# Nanobody edits against holo-[acyl-carrier-protein] synthase

A tryptophan set among arginines marked the binding site on the target, bacterial holo-[acyl-carrier-protein] synthase. The binder was a nanobody of 116 residues. All structures and binding outcomes here were computed, and none was tested by experiment.

Target sequence: MICGVGIDLVDVERMERLLERWGERAVARLFTPSEIRHCRGKVNRAECFAARFAAKEALAKALGHGWCEHFRWLDVEVVTDRAGKPSFVISGITRELVLQKRVFLSMTHIKSHSAAIVVTEEC

Starting binder: QVQLQESGGGLVQAGGSLRLSCAASGNIFSAYIAGWYRQAPGKEREFVAGIIYTATIYADSVKGRFTISRDNAKNTVYLQMNSLKPEDTAVYYCAAIFFSPGADYWGQGTQVTVSS

Numbering runs sequentially along each chain, not by an antibody scheme. Each trial edited the best design so far, called the template.

## 1. A31I, I52L, I57L, A103G

In the binder's CDR2, Ile52 and Ile57 lay against target Trp22 and Ala26, with Ile52 also reaching Leu30. Ala31 in CDR1 had no steady partner, and Ala103 in CDR3 grazed target Arg14. The variant was predicted to perform far better than the starting design and became the template.

Leu52 kept the same partners, Leu57 added target Arg25 and Arg29, and binder Ile97 gained packing against target Arg14 and Leu18. Leucine may have fitted this helical surface better, though no edit was isolated.

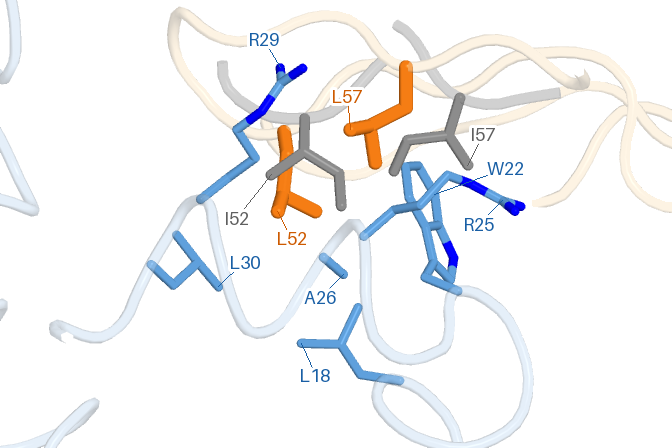
I52L and I57L (old side chains gray, new orange) beside target Trp22, Arg25, Ala26 and Arg29 (blue). Here and below, any dashes link polar atoms that lie close in one sampled model; the text counts only contacts that most of the models share.

## 2. P101A

Pro101 in CDR3 had no lasting contact with the target. The prediction was a looser binder, so the template stayed. Alanine found no partner either, leaving the loss unexplained by contacts; proline's rigid ring may have steadied the loop.

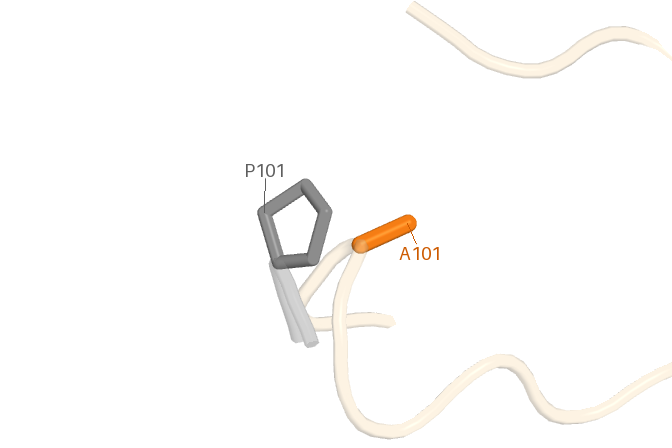
P101A, with no target residue near enough to draw.

## 3. Y53D

Binder Tyr53 in CDR2 rested against target Phe53, Glu57, Trp67 and Trp73, and hydrogen-bonded to the glutamate. Once Y53D was introduced, the modelled binding became far weaker, and the edit was dropped.

The pose shifted, and Asp53 formed a salt bridge with target Arg29. That charge pair apparently could not replace the lost packing among aromatic rings.

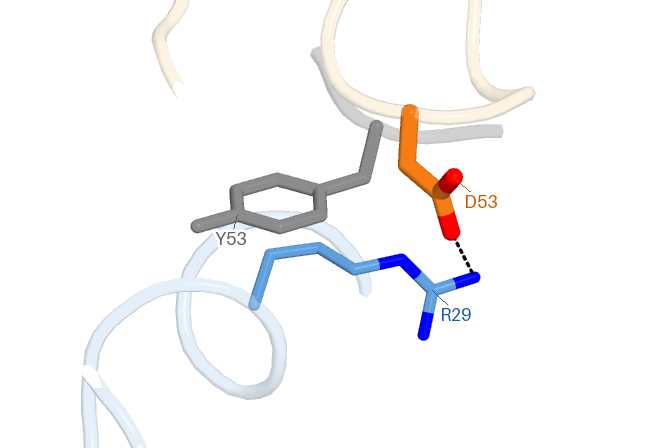
Y53D near target Arg29, with the old binder laid onto the new pose.

## 4. G50I, I51F, L52Y, Y53R

In CDR2, Gly50 and Ile51 brushed target Trp22, Leu52 met target Trp22, Ala26 and Leu30, and Tyr53 held the target's aromatic patch. There was reason to expect far weaker binding from these edits, and none was kept.

No reliable pose emerged. Several enlarged neighbours may have crowded the interface, but the cause could not be assigned.

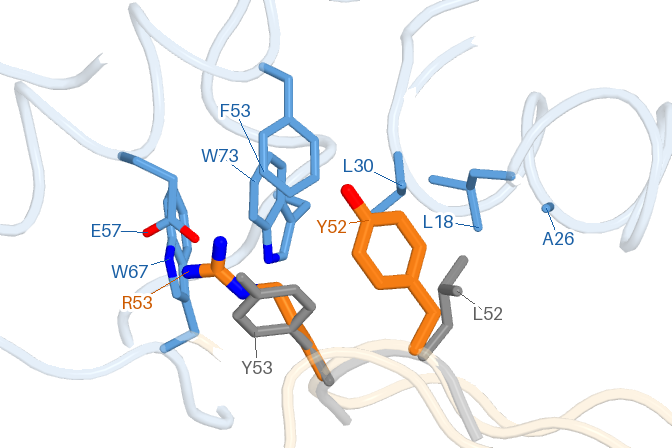
Y53R and L52Y laid onto the earlier pose, near target Ala26, Leu30, Glu57 and Trp73.

## 5. G50I, I51Y, F99Y, G102Q

Binder Gly50 and Ile51 skimmed target Trp22. In CDR3, Phe99 nestled among target Val10, Arg14, Met15 and Phe53, while Gly102 just reached that arginine. Against the target, the variant was predicted to perform far worse than the template and was discarded.

Its placement was too uncertain to read contacts. G50I was shared with trial 4, which made it a suspect without isolating it.

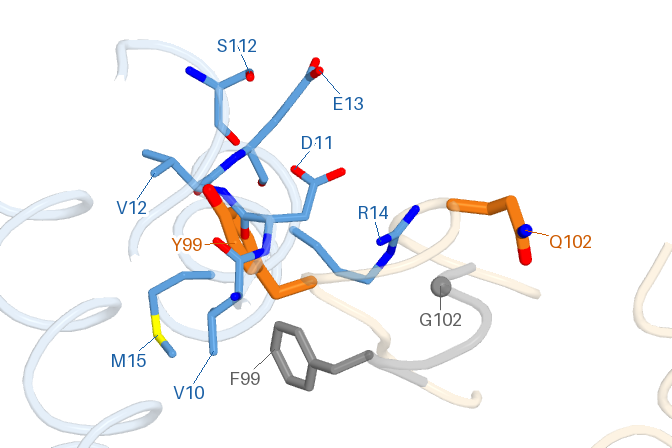
F99Y and G102Q laid onto the earlier pose, near target Val10, Asp11, Arg14 and Met15.

## 6. T54D, F99L

Thr54 in CDR2 touched target Cys68, and binder Phe99 sat against target Val10, Arg14, Met15 and Phe53. The computed outcome was a tighter binder, which became the template.

Asp54 formed a salt bridge with target Arg29, and Leu99 settled against target Arg14, Met15, Leu18 and Phe53. The pose shifted: binder Ile31 gained target Glu57 and Trp73, while binder Tyr53 left the aromatic patch for Arg29. Charge pairing, a better hydrophobic fit or both could have contributed.

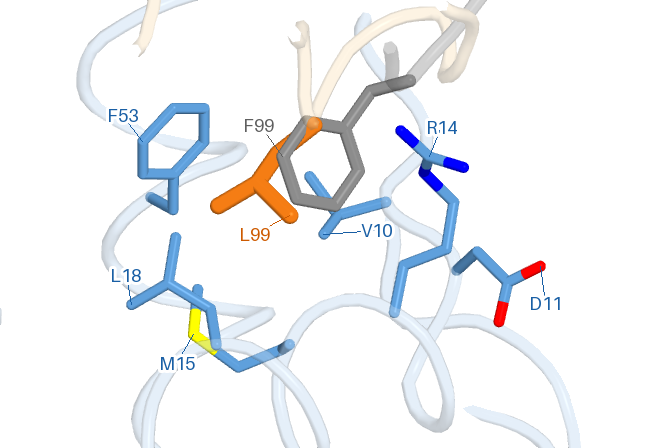
F99L among target Val10, Arg14, Met15, Leu18 and Phe53.

## 7. G50F

Binder Gly50 made only glancing contact with target Trp22. With G50F introduced, the nanobody became a far weaker binder in the prediction, and glycine stayed.

Phe50 did pack against Trp22, and backbone hydrogen bonds appeared elsewhere, so the contacts did not explain the loss. Together with the G50I variants, the result suggested little tolerance for bulk here.

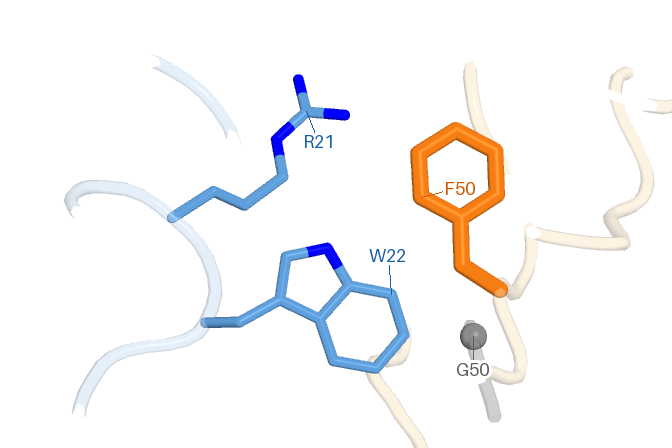
G50F beside target Arg21 and Trp22.

## 8. S30N, T56R, L57P, G103L

Binder Ser30 hydrogen-bonded to target Glu57, as the Thr56 backbone did to target Arg25. Binder Leu57 leaned on target Arg21 and Trp22, and Gly103 grazed target Arg14. These edits were expected to make binding far weaker and were not carried forward.

Both hydrogen bonds disappeared, Pro57 retained only Trp22, and Arg56 and Leu103 found no steady partners. Proline may have distorted CDR2, or the target's arginines may have repelled the added positive charge.

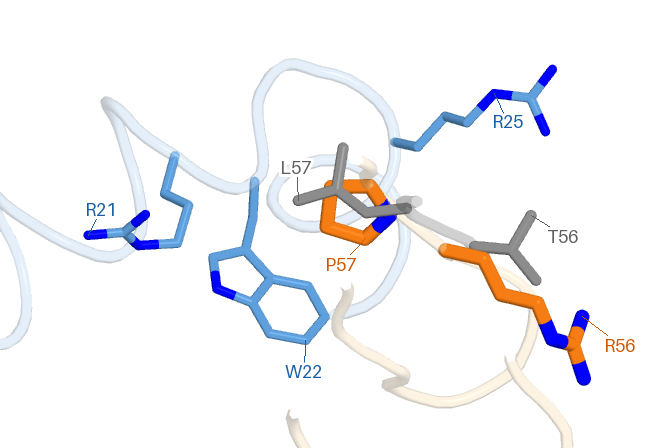
L57P and T56R near target Arg21, Trp22 and Arg25.

## 9. Y53L

In the template's pose, binder Tyr53 packed only against target Arg29. The Y53L variant was predicted to perform better and became the template.

Leu53 kept that contact. Elsewhere, binder Leu52 reached target Leu18, Pro101 met target Leu9, and the Leu99 backbone hydrogen-bonded to that of target Asp11. A smaller side chain that remained hydrophobic, unlike the earlier aspartate, perhaps let the loops settle closer.

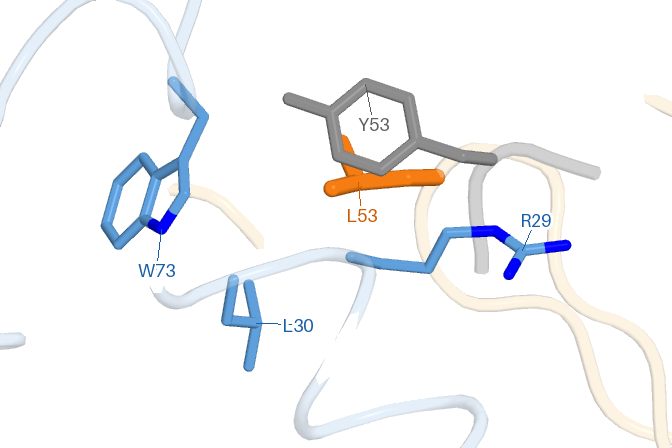
Y53L beside target Arg29, Leu30 and Trp73.

## 10. D104Q

Asp104 in CDR3 formed a salt bridge with target Arg14. The edited binder was modelled as looser than the template, so aspartate stayed.

Gln104 scarcely reached the arginine, and the packing newly gained by binder Leu52 and Pro101 disappeared. The negative charge probably helped anchor CDR3.

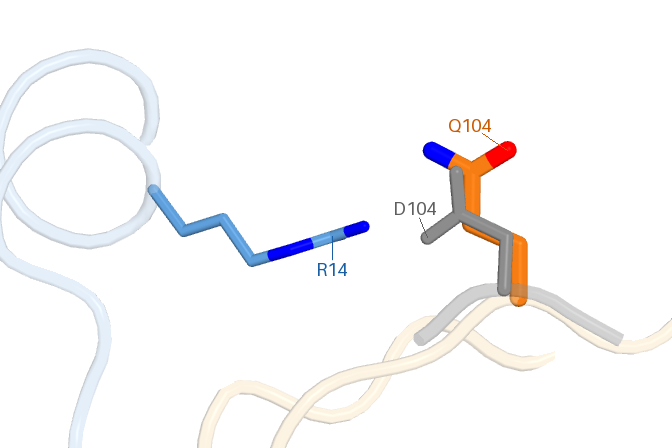
D104Q beside target Arg14.

## 11. D54W, L57N, L99F, P101F

Binder Asp54 paired with target Arg29, and Leu57 touched target Arg21 and Trp22. In CDR3, Leu99 occupied the patch around target Met15, and Pro101 rested on target Leu9. Once these edits were introduced, predicted binding became far weaker, and the template stood.

Trp54 lay against Arg29 without a salt bridge, Asn57 lost Arg21, and Phe99 lost target Val10. Phe101 exchanged packing for a backbone hydrogen bond to Leu9. The losses plausibly added up, though their shares were unknown.

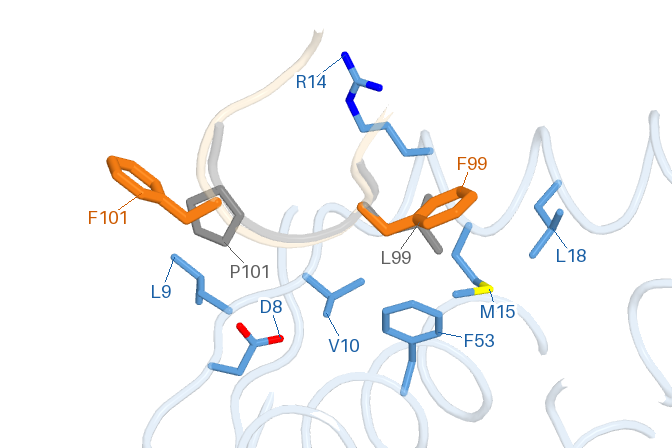
L99F and P101F near target Leu9, Val10, Arg14, Leu18 and Phe53.

## 12. L99Q

Binder Leu99 contacted target Val10, Arg14, Met15, Leu18 and Phe53, with a backbone hydrogen bond to Asp11. There was reason to expect weaker binding from L99Q, so leucine remained.

Gln99 held no steady contact, although binder Tyr32 gained target Trp67 and Trp73. A polar amide was probably a poor match for the largely hydrophobic patch that leucine had covered.

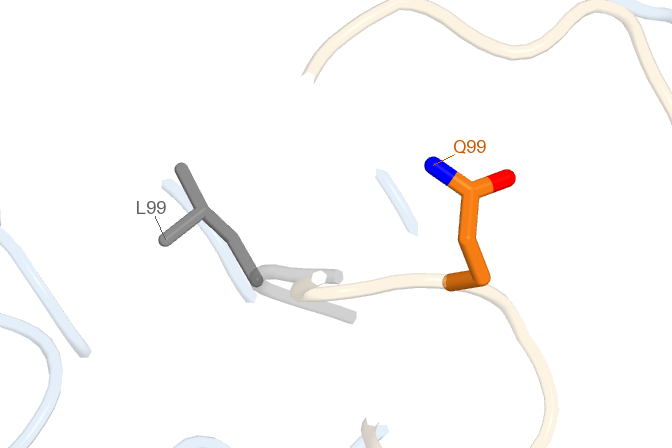
L99Q, with the old binder laid onto the new pose and no target residue near enough to draw.

## 13. S30Q, L53I, L99R, D104T

Binder Ser30 brushed target Glu57, and Leu53 lay on target Arg29. In CDR3, Leu99 covered the hydrophobic patch and Asp104 paired with target Arg14. The variant's predicted performance was far worse than the template's, and it was set aside.

It could not be placed with confidence. Adding a positive charge near Arg14 while removing a negative one was a possible cause, but no edit was isolated.

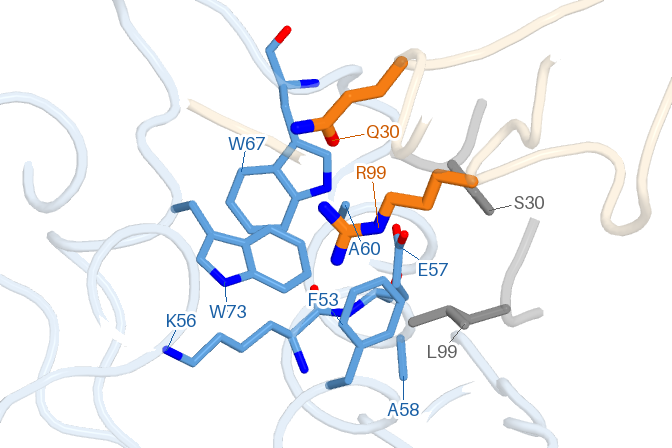
L99R and S30Q laid onto the earlier pose, near target Phe53, Glu57, Trp67 and Trp73.

## 14. L57F, G103Y

Binder Leu57 sat against target Arg21 and Trp22, while Gly103 lightly touched target Arg14. The computed result was a far looser binder, and neither edit was kept.

Phe57 kept Trp22 but traded Arg21 for target Arg25 and Ala26, and the Tyr103 backbone hydrogen-bonded to Arg14. Binder Phe29, Ala55 and Pro101 each lost packing, suggesting that the added bulk disturbed the wider fit.

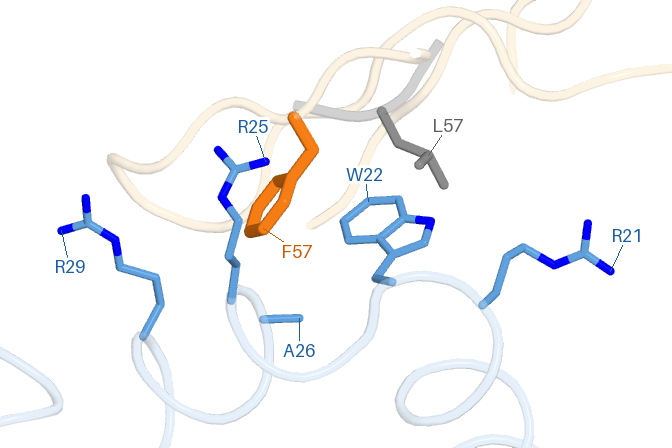
L57F near target Arg21, Trp22, Arg25 and Ala26.

## 15. L57Y

Binder Leu57, still against target Arg21 and Trp22, was edited alone. With L57Y in place, the modelled binder became far weaker, so the template was unchanged.

Tyr57 touched only Trp22, and binder Ala55 lost its contact with that tryptophan. As with phenylalanine, a large flat ring seemed to fit less well than branched leucine.

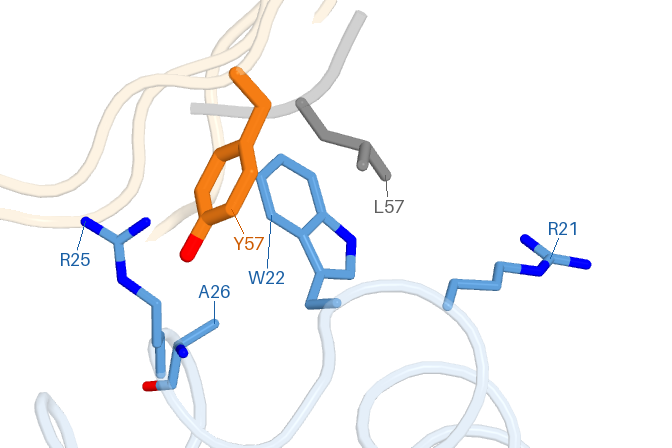
L57Y near target Arg21, Trp22, Arg25 and Ala26.

## 16. I33V, A55E

Ile33 in CDR1 touched target Leu18 and Trp22, and Ala55 in CDR2 touched target Trp22 and Arg29. The edits were expected to make binding neither stronger nor weaker, and the template was retained.

Glu55 added a salt bridge with target Arg25, while Val33 lost Leu18 and binder Thr56 lost its hydrogen bond to Arg25. Gains and losses may have cancelled.

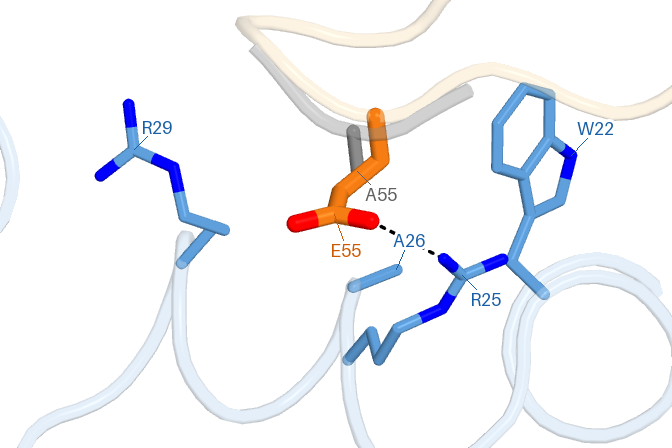
A55E beside target Trp22, Arg25 and Arg29.

## What the predictions favored

The best design came from trial 9 and carried A31I, I52L, Y53L, T54D, I57L, F99L and A103G. It was predicted to bind far better than the start, with a confidently modelled interface.

Final binder: QVQLQESGGGLVQAGGSLRLSCAASGNIFSIYIAGWYRQAPGKEREFVAGILLDATLYADSVKGRFTISRDNAKNTVYLQMNSLKPEDTAVYYCAAIFLSPGGDYWGQGTQVTVSS

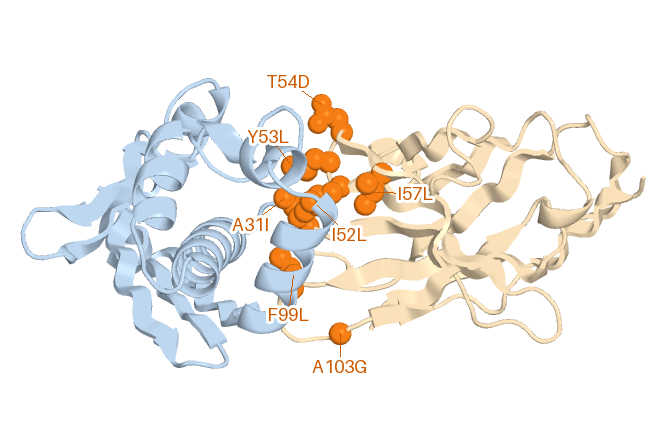
The final complex, with the target pale blue, the binder pale orange and side chains that differ from the start as orange spheres.

The predictions favored a largely aliphatic binding surface flanked by acidic residues. Binder Ile33, Leu52, Ala55 and Leu57 surrounded target Trp22, Leu53 lay along target Arg29, and Leu99 covered target Val10, Met15, Leu18 and Phe53. In CDR1, Ile31 reached target Trp67 and Trp73. Binder Asp54 and Asp104 paired with target Arg29 and Arg14, respectively, although a further salt bridge from position 55 brought no net gain alongside I33V.

On the binder, the predictions also favored keeping Gly50 and Pro101, and avoiding bulk at 50, aspartate at 53, aromatic rings at 57, polar side chains at 99 and loss of the negative charge at 104.